# Editing an antibody against an antirepressor domain protein

The target is an antirepressor protein C-terminal domain-containing protein from Eubacteriales.

Target: MRNECIELAKHCIGMGKRKPYMRHGRQYYKPYRNYFATAGIGKDYEKCEMLVAAGYAERSGTKNQHGGYTYFLTRAGLNWLGNEIGVLIYDEED

Starting antibody Fv: VH: QVQLVQSGAEVKKPGASVKVSCKAFGYTFTSYYIHWVRQAPGQGLEWVGWIKPSDGTTRYAQKFQGRVTMTRDTSISTAYMELSRLRSDDTAVYYCARRPPGTSYYFDSWGQGTMVTVSS VL: DIQMTQSPSSVSASVGDRVTIACQASQYIGYKLNWYQQRPGKAPQLLIYKALLRYSGVPSRFSGSGSGTDFTLTINSLQPEDFATYYCQQYKKTPYTFGGGTKLEIK

Co-folded model of the target and the binder:
């Protein structure tokens, strides 16, 4: 379950399309996006709700067109993810 | 209690300069950006620029580049915006607003505004 | 510059009504949009950030929706204190432009 939340969190910040980069033996990443939309049921919904309960994500106030919510990783969520994968994660790009 | 208190109203002639102050209370001044936003009478809001009080770094809207200077004095938790070569269309209320660090760029506290009137 | 177009420019409504206000960006901005309320003679106040999230203390009758270029602020069951001007603002890139505003007046 924790590993499944990690992969979802990586997707939330686009870490499949862009890769972390190496500097002086450390990995870094600057997200170009920070959102994940779900349907109102299913494994992804459950993982996002676990992240919200842990303080690692915020849930939108309105439902999306699929009956679910849009989620955004918090600074705490980015730090948690970075610690789990050995990457220093910056704030999102302008 | 977070508060931004601005200097009083100003009346200026075209060609003059004005310097508006914004004093911060109730939070760590150097931890937040200060933005300046203006509003001409009966009009909408227009972003002027920001200053990062910790190091004095600034960014200005291109429209104001060359006429605006933003500074701060961290010893008194005060930000300043100076606008030079004033013209009548600079008449507006000038607001300072703070922006928290992080991934969201919103203004969570605003000064009361400073009316600057430019008339011949 | 990213232009932000609000509609309508004004609306008359009664207490208890539901009102929607639209905001359109000239370029893709994702969720990088805020909504502000400005009461007469007062500074603006934050309502919605990241297009969808209510700021702390904002009543649940306010909601934001949309992404990309098309955004909506909805006010359910208007209260007397909601008669104000509303602005959207993008923060995708500088200058951080605002919409032209929507004045909400009591009918």
């Amino acid at each position: 379950m924790r590993n499944e939340c990690i992969e979802l969190a990586k997707h939330c910040i686009g870490m499949g399309k862009r890769k972390p980069y190496m500097r002086h033996g450390r990995q870094y990443y600057k997200p170009y996006r920070n959102y994940f939309a779900t349907a109102g049921i299913g494994k992804d919904y459950e993982k996002c709700e676990m992240l919200v309960a842990a303080g690692y994500a915020e849930r939108s106030g309105t439902k999306n067109q699929h009956g679910g919510y849009t989620y955004f990783l918090t600074r705490a969520g980015l730090n948690w993810l970075g610690n789990e994968i050995g990457v220093l994660i910056y704030d999102e790009e302008d | 209690q977070v508060q931004l208190v601005q200097s009083g109203a100003e009346v200026k002639k075209p060609g003059a300069s004005v310097k508006v102050s914004c004093k911060a209370f109730g939070y760590t001044f150097t931890s937040y950006y200060i933005h300046w936003v203006r509003q001409a009478p009966g009009q909408g809001l227009e972003w002027v620029g920001w200053i990062k009080p910790s190091d004095g770094t600034t960014r200005y809207a291109q429209k104001f580049q060359g006429r605006v200077t933003m500074t701060r004095d961290t010893s008194i938790s005060t930000a300043y915006m100076e606008l030079s070569r004033l013209r009548s269309d600079d008449t507006a209320v000038y607001y300072c607003a703070r922006r928290p660090p992080g991934t969201s760029y919103y203004f969570d506290s605003w000064g009361q505004g400073t009316m600057v009137t430019v008339s011949s | 510059d990213i232009q932000m177009t609000q509609s309508p420019s004004s609306v008359s409504a009664s207490v208890g009504d539901r009102v929607t206000i639209a905001c359109q960006a000239s370029q893709y901005i994702g969720y990088k949009l805020n909504w502000y309320q400005q009461r007469p003679g007062k500074a603006p106040q934050l309502l919605i950030y990241k297009a969808l999230l209510r700021y702390s203390g904002v009543p649940s009758r306010f909601s934001g929706s949309g992404s990309g270029t098309d955004f909506t602020l909805t006010i359910n069951s208007l209260q007397p204190e909601d008669f104000a001007t509303y602005y959207c603002q993008q923060y995708k890139k500088t200058p951080y432009t605002f919409g032209g505003g929507t004045k909400l007046e009591i009918k």

All structures and binding outcomes here are computed predictions, not measurements.

## Variant 1

Q: The binder's H:Tyr33 and H:Ser104 make no steady target contact (H: is heavy, L: light, target residues are unprefixed, and each chain is numbered sequentially). Does H:Y33R/H:S104Y make the association less stable?

A: No, the predicted association becomes more stable, and this becomes the template, our running best. H:Tyr104 hydrogen-bonds to Glu58 and rests against it, H:Arg33 grazes Asp94, and H:Tyr105 settles against Asp94. Tyrosine's longer reach may help, though neither edit is tested alone.

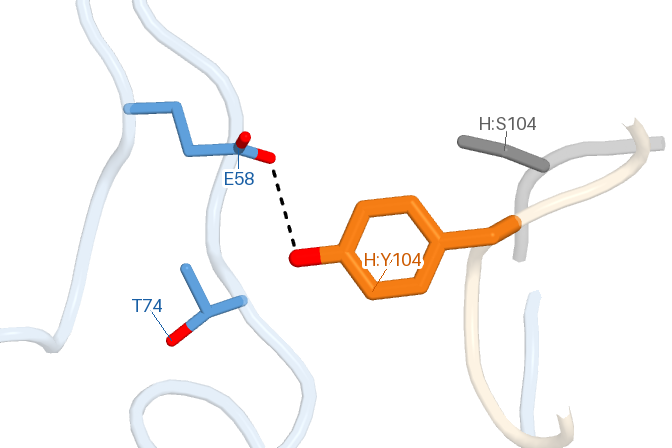
H:S104Y near Glu58 and Thr74, with the old side chain gray, the new one orange and target residues blue. Dashes in these pictures mark polar contacts in a single prediction; the text follows the consensus of the predictions, so the two can differ.

## Variant 2

Q: In CDR-L1, L:Gly30 has no steady partner, while L:Tyr31 lies against Tyr35, Thr70 and Phe72. Would swapping in L:G30E/L:Y31F be an upgrade?

A: No, the prediction is more of a wash, so the template stays. L:Phe31 keeps those neighbors, and L:Glu30 meets Arg33 and Tyr35 and hydrogen-bonds to Asn34's backbone. L:Lys32 loses contacts with Glu92 and Glu93, perhaps cancelling the gain.

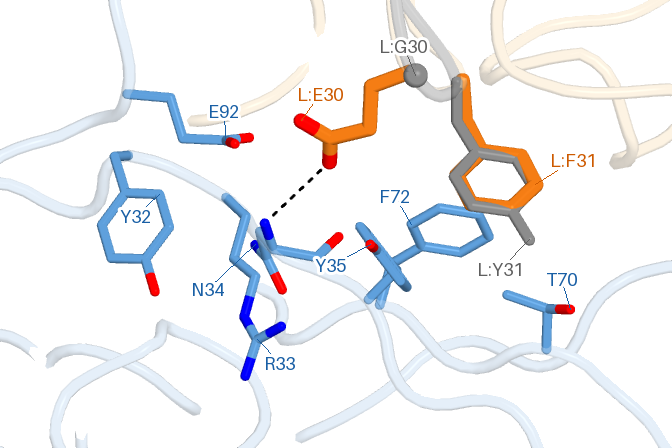
L:G30E/L:Y31F beside Arg33, Asn34, Tyr35, Thr70 and Phe72.

## Variant 3

Q: L:Tyr31 shares Phe72 with L:Leu53, which also touches Glu58 and Ser60. Could L:Y31D/L:L53Y give a tighter hold?

A: No, the predicted hold is far looser. No reliable pose emerges, so contacts cannot explain it. Aspartate may suit the aromatic patch poorly, or tyrosine may crowd the leucine's spot.

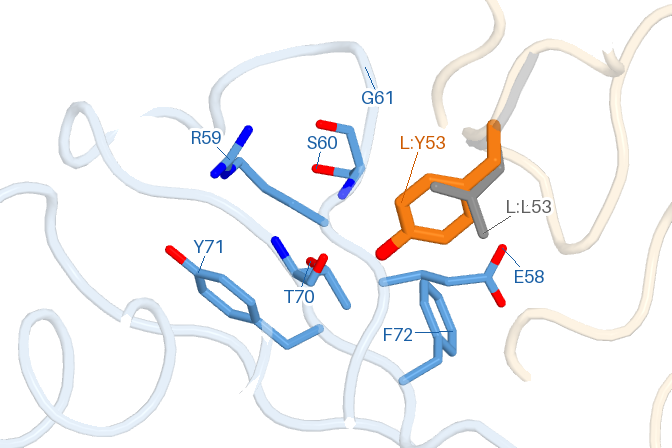
L:L53Y laid onto the template's pose, near Glu58, Ser60 and Phe72.

## Variant 4

Q: H:Tyr105 in CDR-H3 hydrogen-bonds to Glu92's backbone and leans on Asp94, which L:Tyr96 in CDR-L3 only brushes. Does H:Y105R/L:Y96R make the association less stable?

A: No, it is predicted to become far more stable, and both edits join the template. Each arginine forms a salt bridge with Asp94, and H:Arg105 keeps the backbone bond, although L:Lys32 loses some contacts. Positive charge probably suits the target's acidic tail, Asp91 through Asp94.

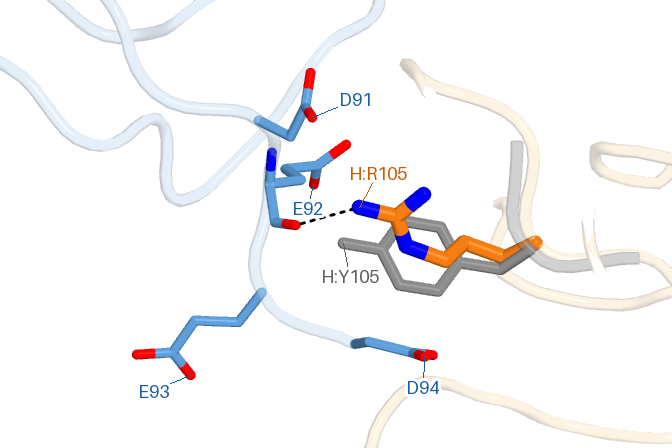
H:Y105R beside Asp91, Glu92, Glu93 and Asp94.

## Variant 5

Q: L:Lys32 forms a salt bridge with Glu92. Suppose someone swaps in L:K32G: is that an upgrade?

A: No, predicted binding is about the same, and the template stays. Glycine loses the bridge, but H:Arg33 moves from Asp94 to Glu92 and Glu93, which may compensate. H:Arg99 also releases Asp94, and H:Arg105 loses its backbone bond.

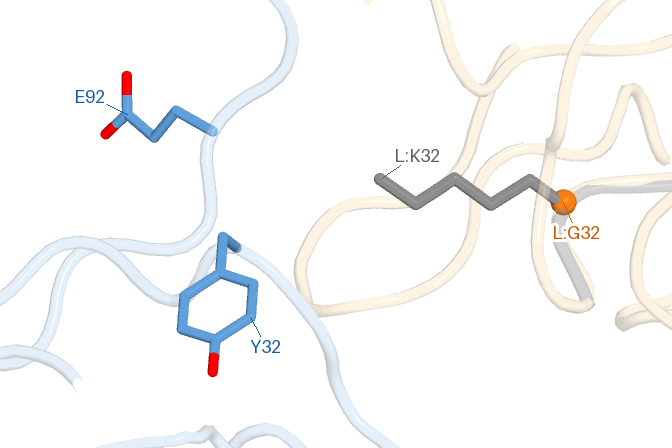
L:K32G near Tyr32 and Glu92.

## Variant 6

Q: H:Arg99 pairs with Asp94, and L:Leu53 nestles among Glu58, Arg59, Ser60 and Phe72. Could H:R99S/L:L53W tighten the hold?

A: No, the modelled hold is far looser, with no trustworthy pose to inspect. The lost charge could matter, as could bulk: both variants with an aromatic replacing L:Leu53 fare badly, though each carries another edit.

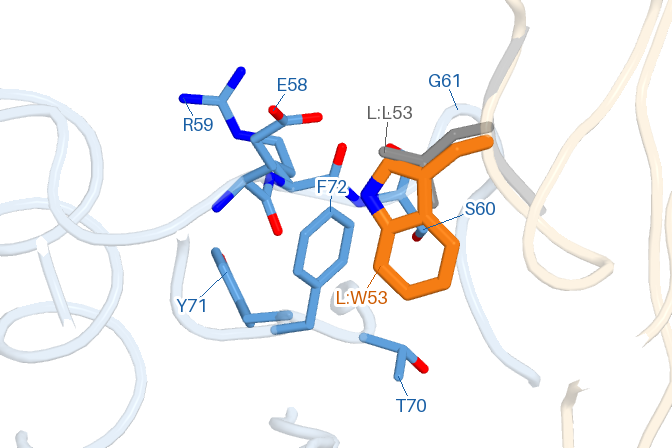
L:L53W near Glu58, Arg59, Ser60 and Phe72.

## Variant 7

Q: L:Gly30 still has no steady contact. Does L:G30M destabilize the association?

A: No, the computed association is more stable, and the template gains L:Met30. It lies against Arg33 and Tyr35, while neighboring L:Tyr31 adds a hydrogen bond to Thr70. The flexible, nonpolar methionine probably suits Tyr35's ring and the hydrocarbon stretch of Arg33.

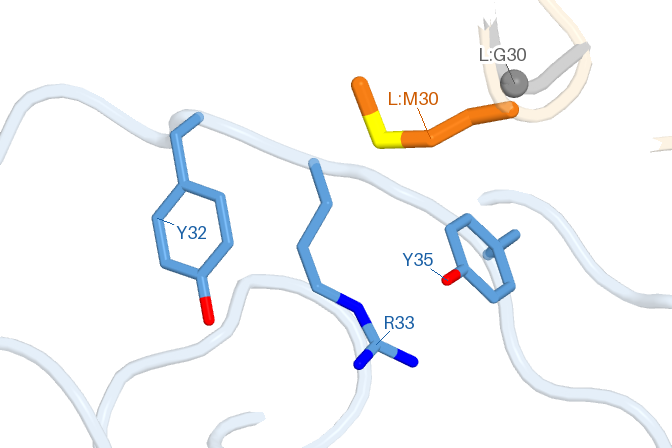
L:G30M beside Tyr32, Arg33 and Tyr35.

## Variant 8

Q: H:Arg99 bridges to Asp94, and L:Met30 covers Arg33 and Tyr35. Would H:R99L/L:M30E be an upgrade?

A: No, a predicted downgrade. H:Leu99, H:Arg33 and H:His35 engage Glu93 while several Asp94 contacts disappear, and L:Glu30 touches only Tyr35. Losing positive charge near the tail, nonpolar cover on Arg33, or both could be responsible.

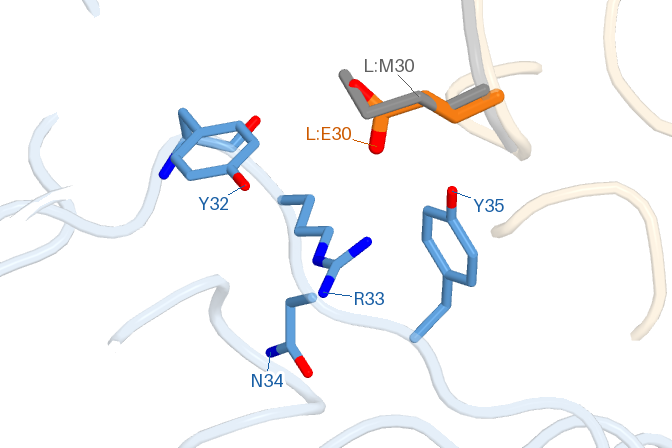
L:M30E near Arg33, Asn34 and Tyr35.

## Variant 9

Q: The framework residue L:Tyr49 hydrogen-bonds to Glu58. Could L:Y49R give a tighter hold?

A: No, a looser hold is predicted. L:Arg49 does form a salt bridge with Glu58, but H:Tyr104 loses its contacts there, and H:Arg99 sits less closely against Asp94. The new bridge seems to displace more than it supplies.

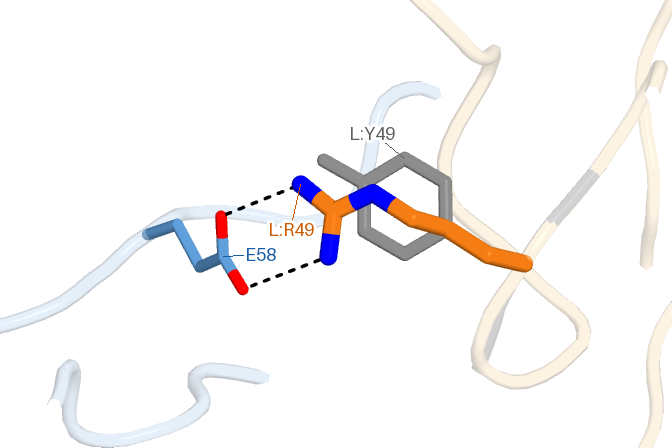
L:Y49R beside Glu58.

## Variant 10

Q: In CDR-H3, H:Arg99 pairs with Asp94 and H:Gly102 skims Arg75 and Asp91. Does H:R99K/H:G102I make the association less stable?

A: Yes, far less stable in the prediction. H:Ile102 and H:Thr103 both reach Arg75, but H:Lys99 finds no steady partner. Charge alone may not replace arginine's broad, hydrogen-bonding tip, or the loop may need glycine's flexibility.

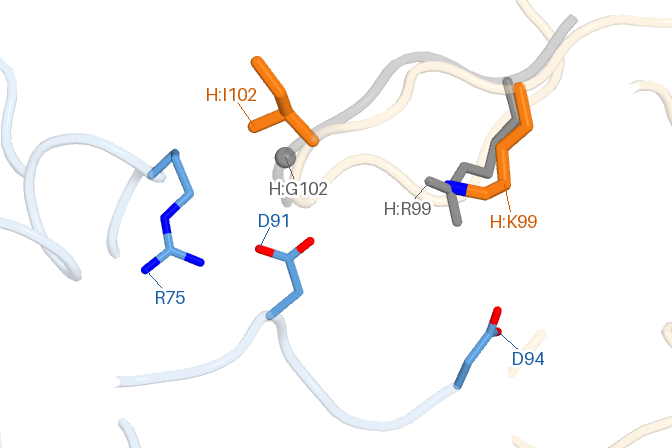
H:R99K/H:G102I near Arg75, Asp91 and Asp94.

## Variant 11

Q: H:Arg99 holds Asp94, while H:Tyr104 hydrogen-bonds to Glu58. Suppose H:R99E/H:Y104F goes in: is that an upgrade?

A: No, it is a modelled downgrade. H:Glu99 makes no steady contact, H:Phe104 shifts to Phe72 and Thr74, and H:Arg105 loses tail contacts, although H:Thr103 gains Leu78 and Asp91. The acidic tail likely repels glutamate, and phenylalanine has no hydroxyl to offer Glu58.

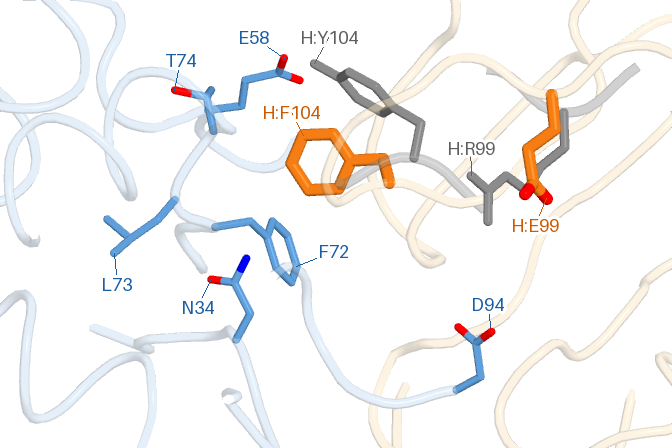
H:R99E/H:Y104F with Glu58, Phe72, Thr74 and Asp94.

## Variant 12

Q: H:Arg33 forms a salt bridge with Asp94, and L:Tyr28 just brushes Tyr35. Could H:R33M/L:Y28V tighten the hold?

A: No, the expected hold is looser. Neither new residue makes steady contact, and L:Met30 slips off the target's Arg33. The missing charge may contribute, and L:Tyr28 may help position its loop.

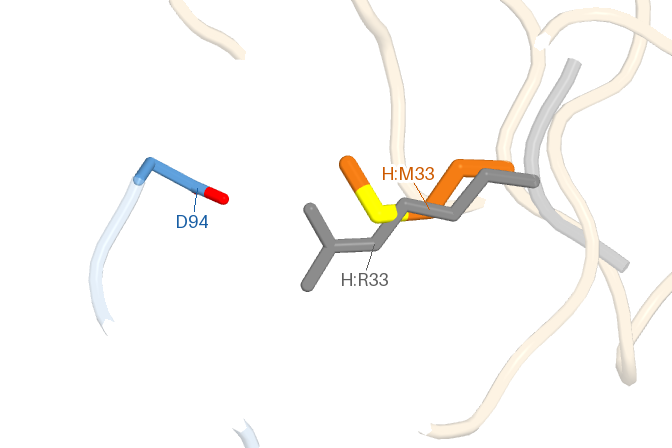
H:R33M near Asp94.

## Variant 13

Q: H:Trp50 in CDR-H2 grazes Asp94, and L:Lys32 pairs with Glu92. Does H:W50K/L:K32V destabilize the association?

A: Yes, predicted stability falls. H:Lys50 gains a bridge to Asp94, but H:Arg33 loses its own, and L:Val32 has no steady contact. Asp94 apparently just trades partners, while nothing replaces the Glu92 bridge as it does in variant 5.

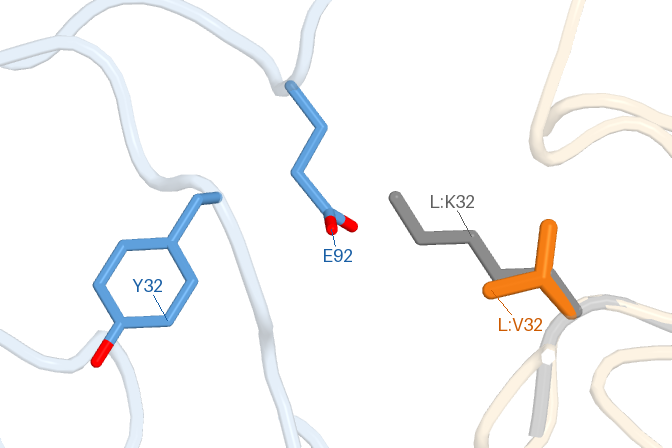
L:K32V near Tyr32 and Glu92.

## Variant 14

Q: H:Arg105 grips Asp94 and Glu92's backbone, while L:Tyr31 touches Tyr35 and Phe72 and hydrogen-bonds to Thr70. Would H:R105K/L:Y31L be an upgrade?

A: No, a large predicted downgrade, with no dependable pose to explain it. Lysine offers fewer hydrogen bonds and leucine lacks both ring and hydroxyl, so two anchors may weaken at once.

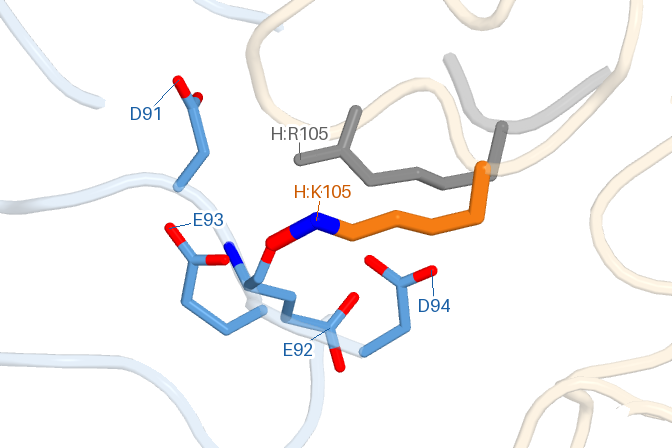
H:R105K near Glu92 and Asp94.

## Variant 15

Q: H:Gly102 lightly touches Arg75 and Asp91, and H:Thr103 rests on Thr74. Could H:G102A/H:T103I give a tighter hold?

A: No, the computed hold is looser. H:Ala102 meets Arg75 and H:Ile103 keeps Thr74, but H:Arg99 and H:Tyr104 fit less snugly against Asp94 and Glu58, respectively. Added bulk may nudge the loop out of place.

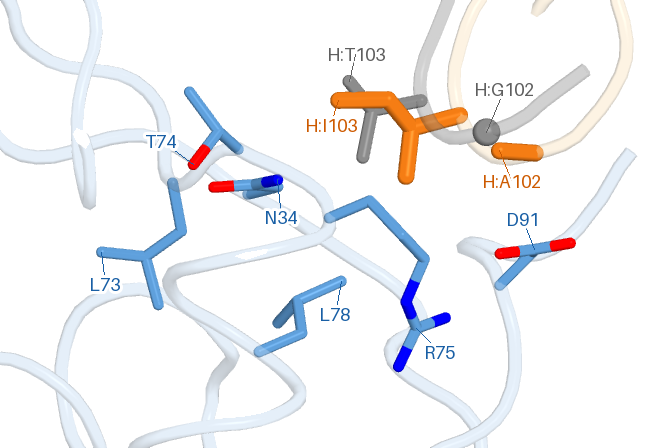
H:G102A/H:T103I near Thr74, Arg75 and Asp91.

## What this target wants

The best design is variant 7, which carries H:Y33R/H:S104Y/H:Y105R/L:G30M/L:Y96R and is predicted to bind far better than the start.

Final sequence: VH: QVQLVQSGAEVKKPGASVKVSCKAFGYTFTSYRIHWVRQAPGQGLEWVGWIKPSDGTTRYAQKFQGRVTMTRDTSISTAYMELSRLRSDDTAVYYCARRPPGTYRYFDSWGQGTMVTVSS VL: DIQMTQSPSSVSASVGDRVTIACQASQYIMYKLNWYQQRPGKAPQLLIYKALLRYSGVPSRFSGSGSGTDFTLTINSLQPEDFATYYCQQYKKTPRTFGGGTKLEIK

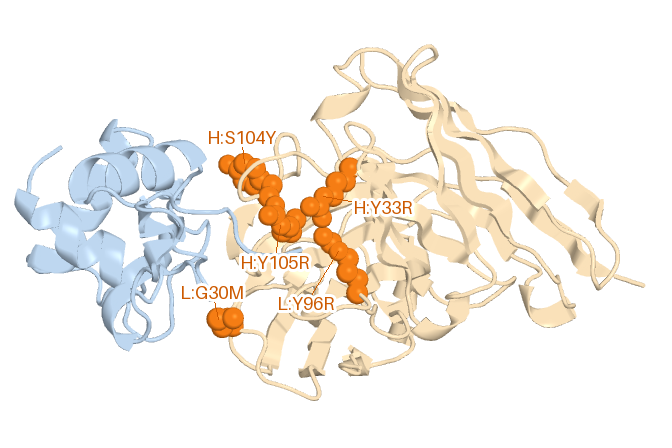
The final complex, with the target pale blue, the binder pale orange and side chains that differ from the start as orange spheres.

The predictions favor arginines around the acidic tail. H:Arg33, H:Arg99, H:Arg105 and L:Arg96 all form salt bridges with Asp94, and the last two arrive together in the largest gain. L:Lys32 pairs with Glu92 but appears dispensable when another residue takes over.

On the patch formed by Tyr35, Ser60, Thr70 and Phe72, they favor nonpolar and aromatic side chains: flexible L:Met30, the ring of L:Tyr31, and the compact L:Leu52 and L:Leu53. Glu58 is best served by hydrogen bonds from two tyrosines, H:Tyr104 and L:Tyr49.

The predictions argue against arginine in place of L:Tyr49. With less certainty, because the edits come in pairs, they also discourage replacing the tail-facing arginines (even with lysine), removing the ring of L:Tyr31, putting aromatics in place of L:Leu53, and enlarging H:Gly102. A new contact is worth weighing against whatever it displaces.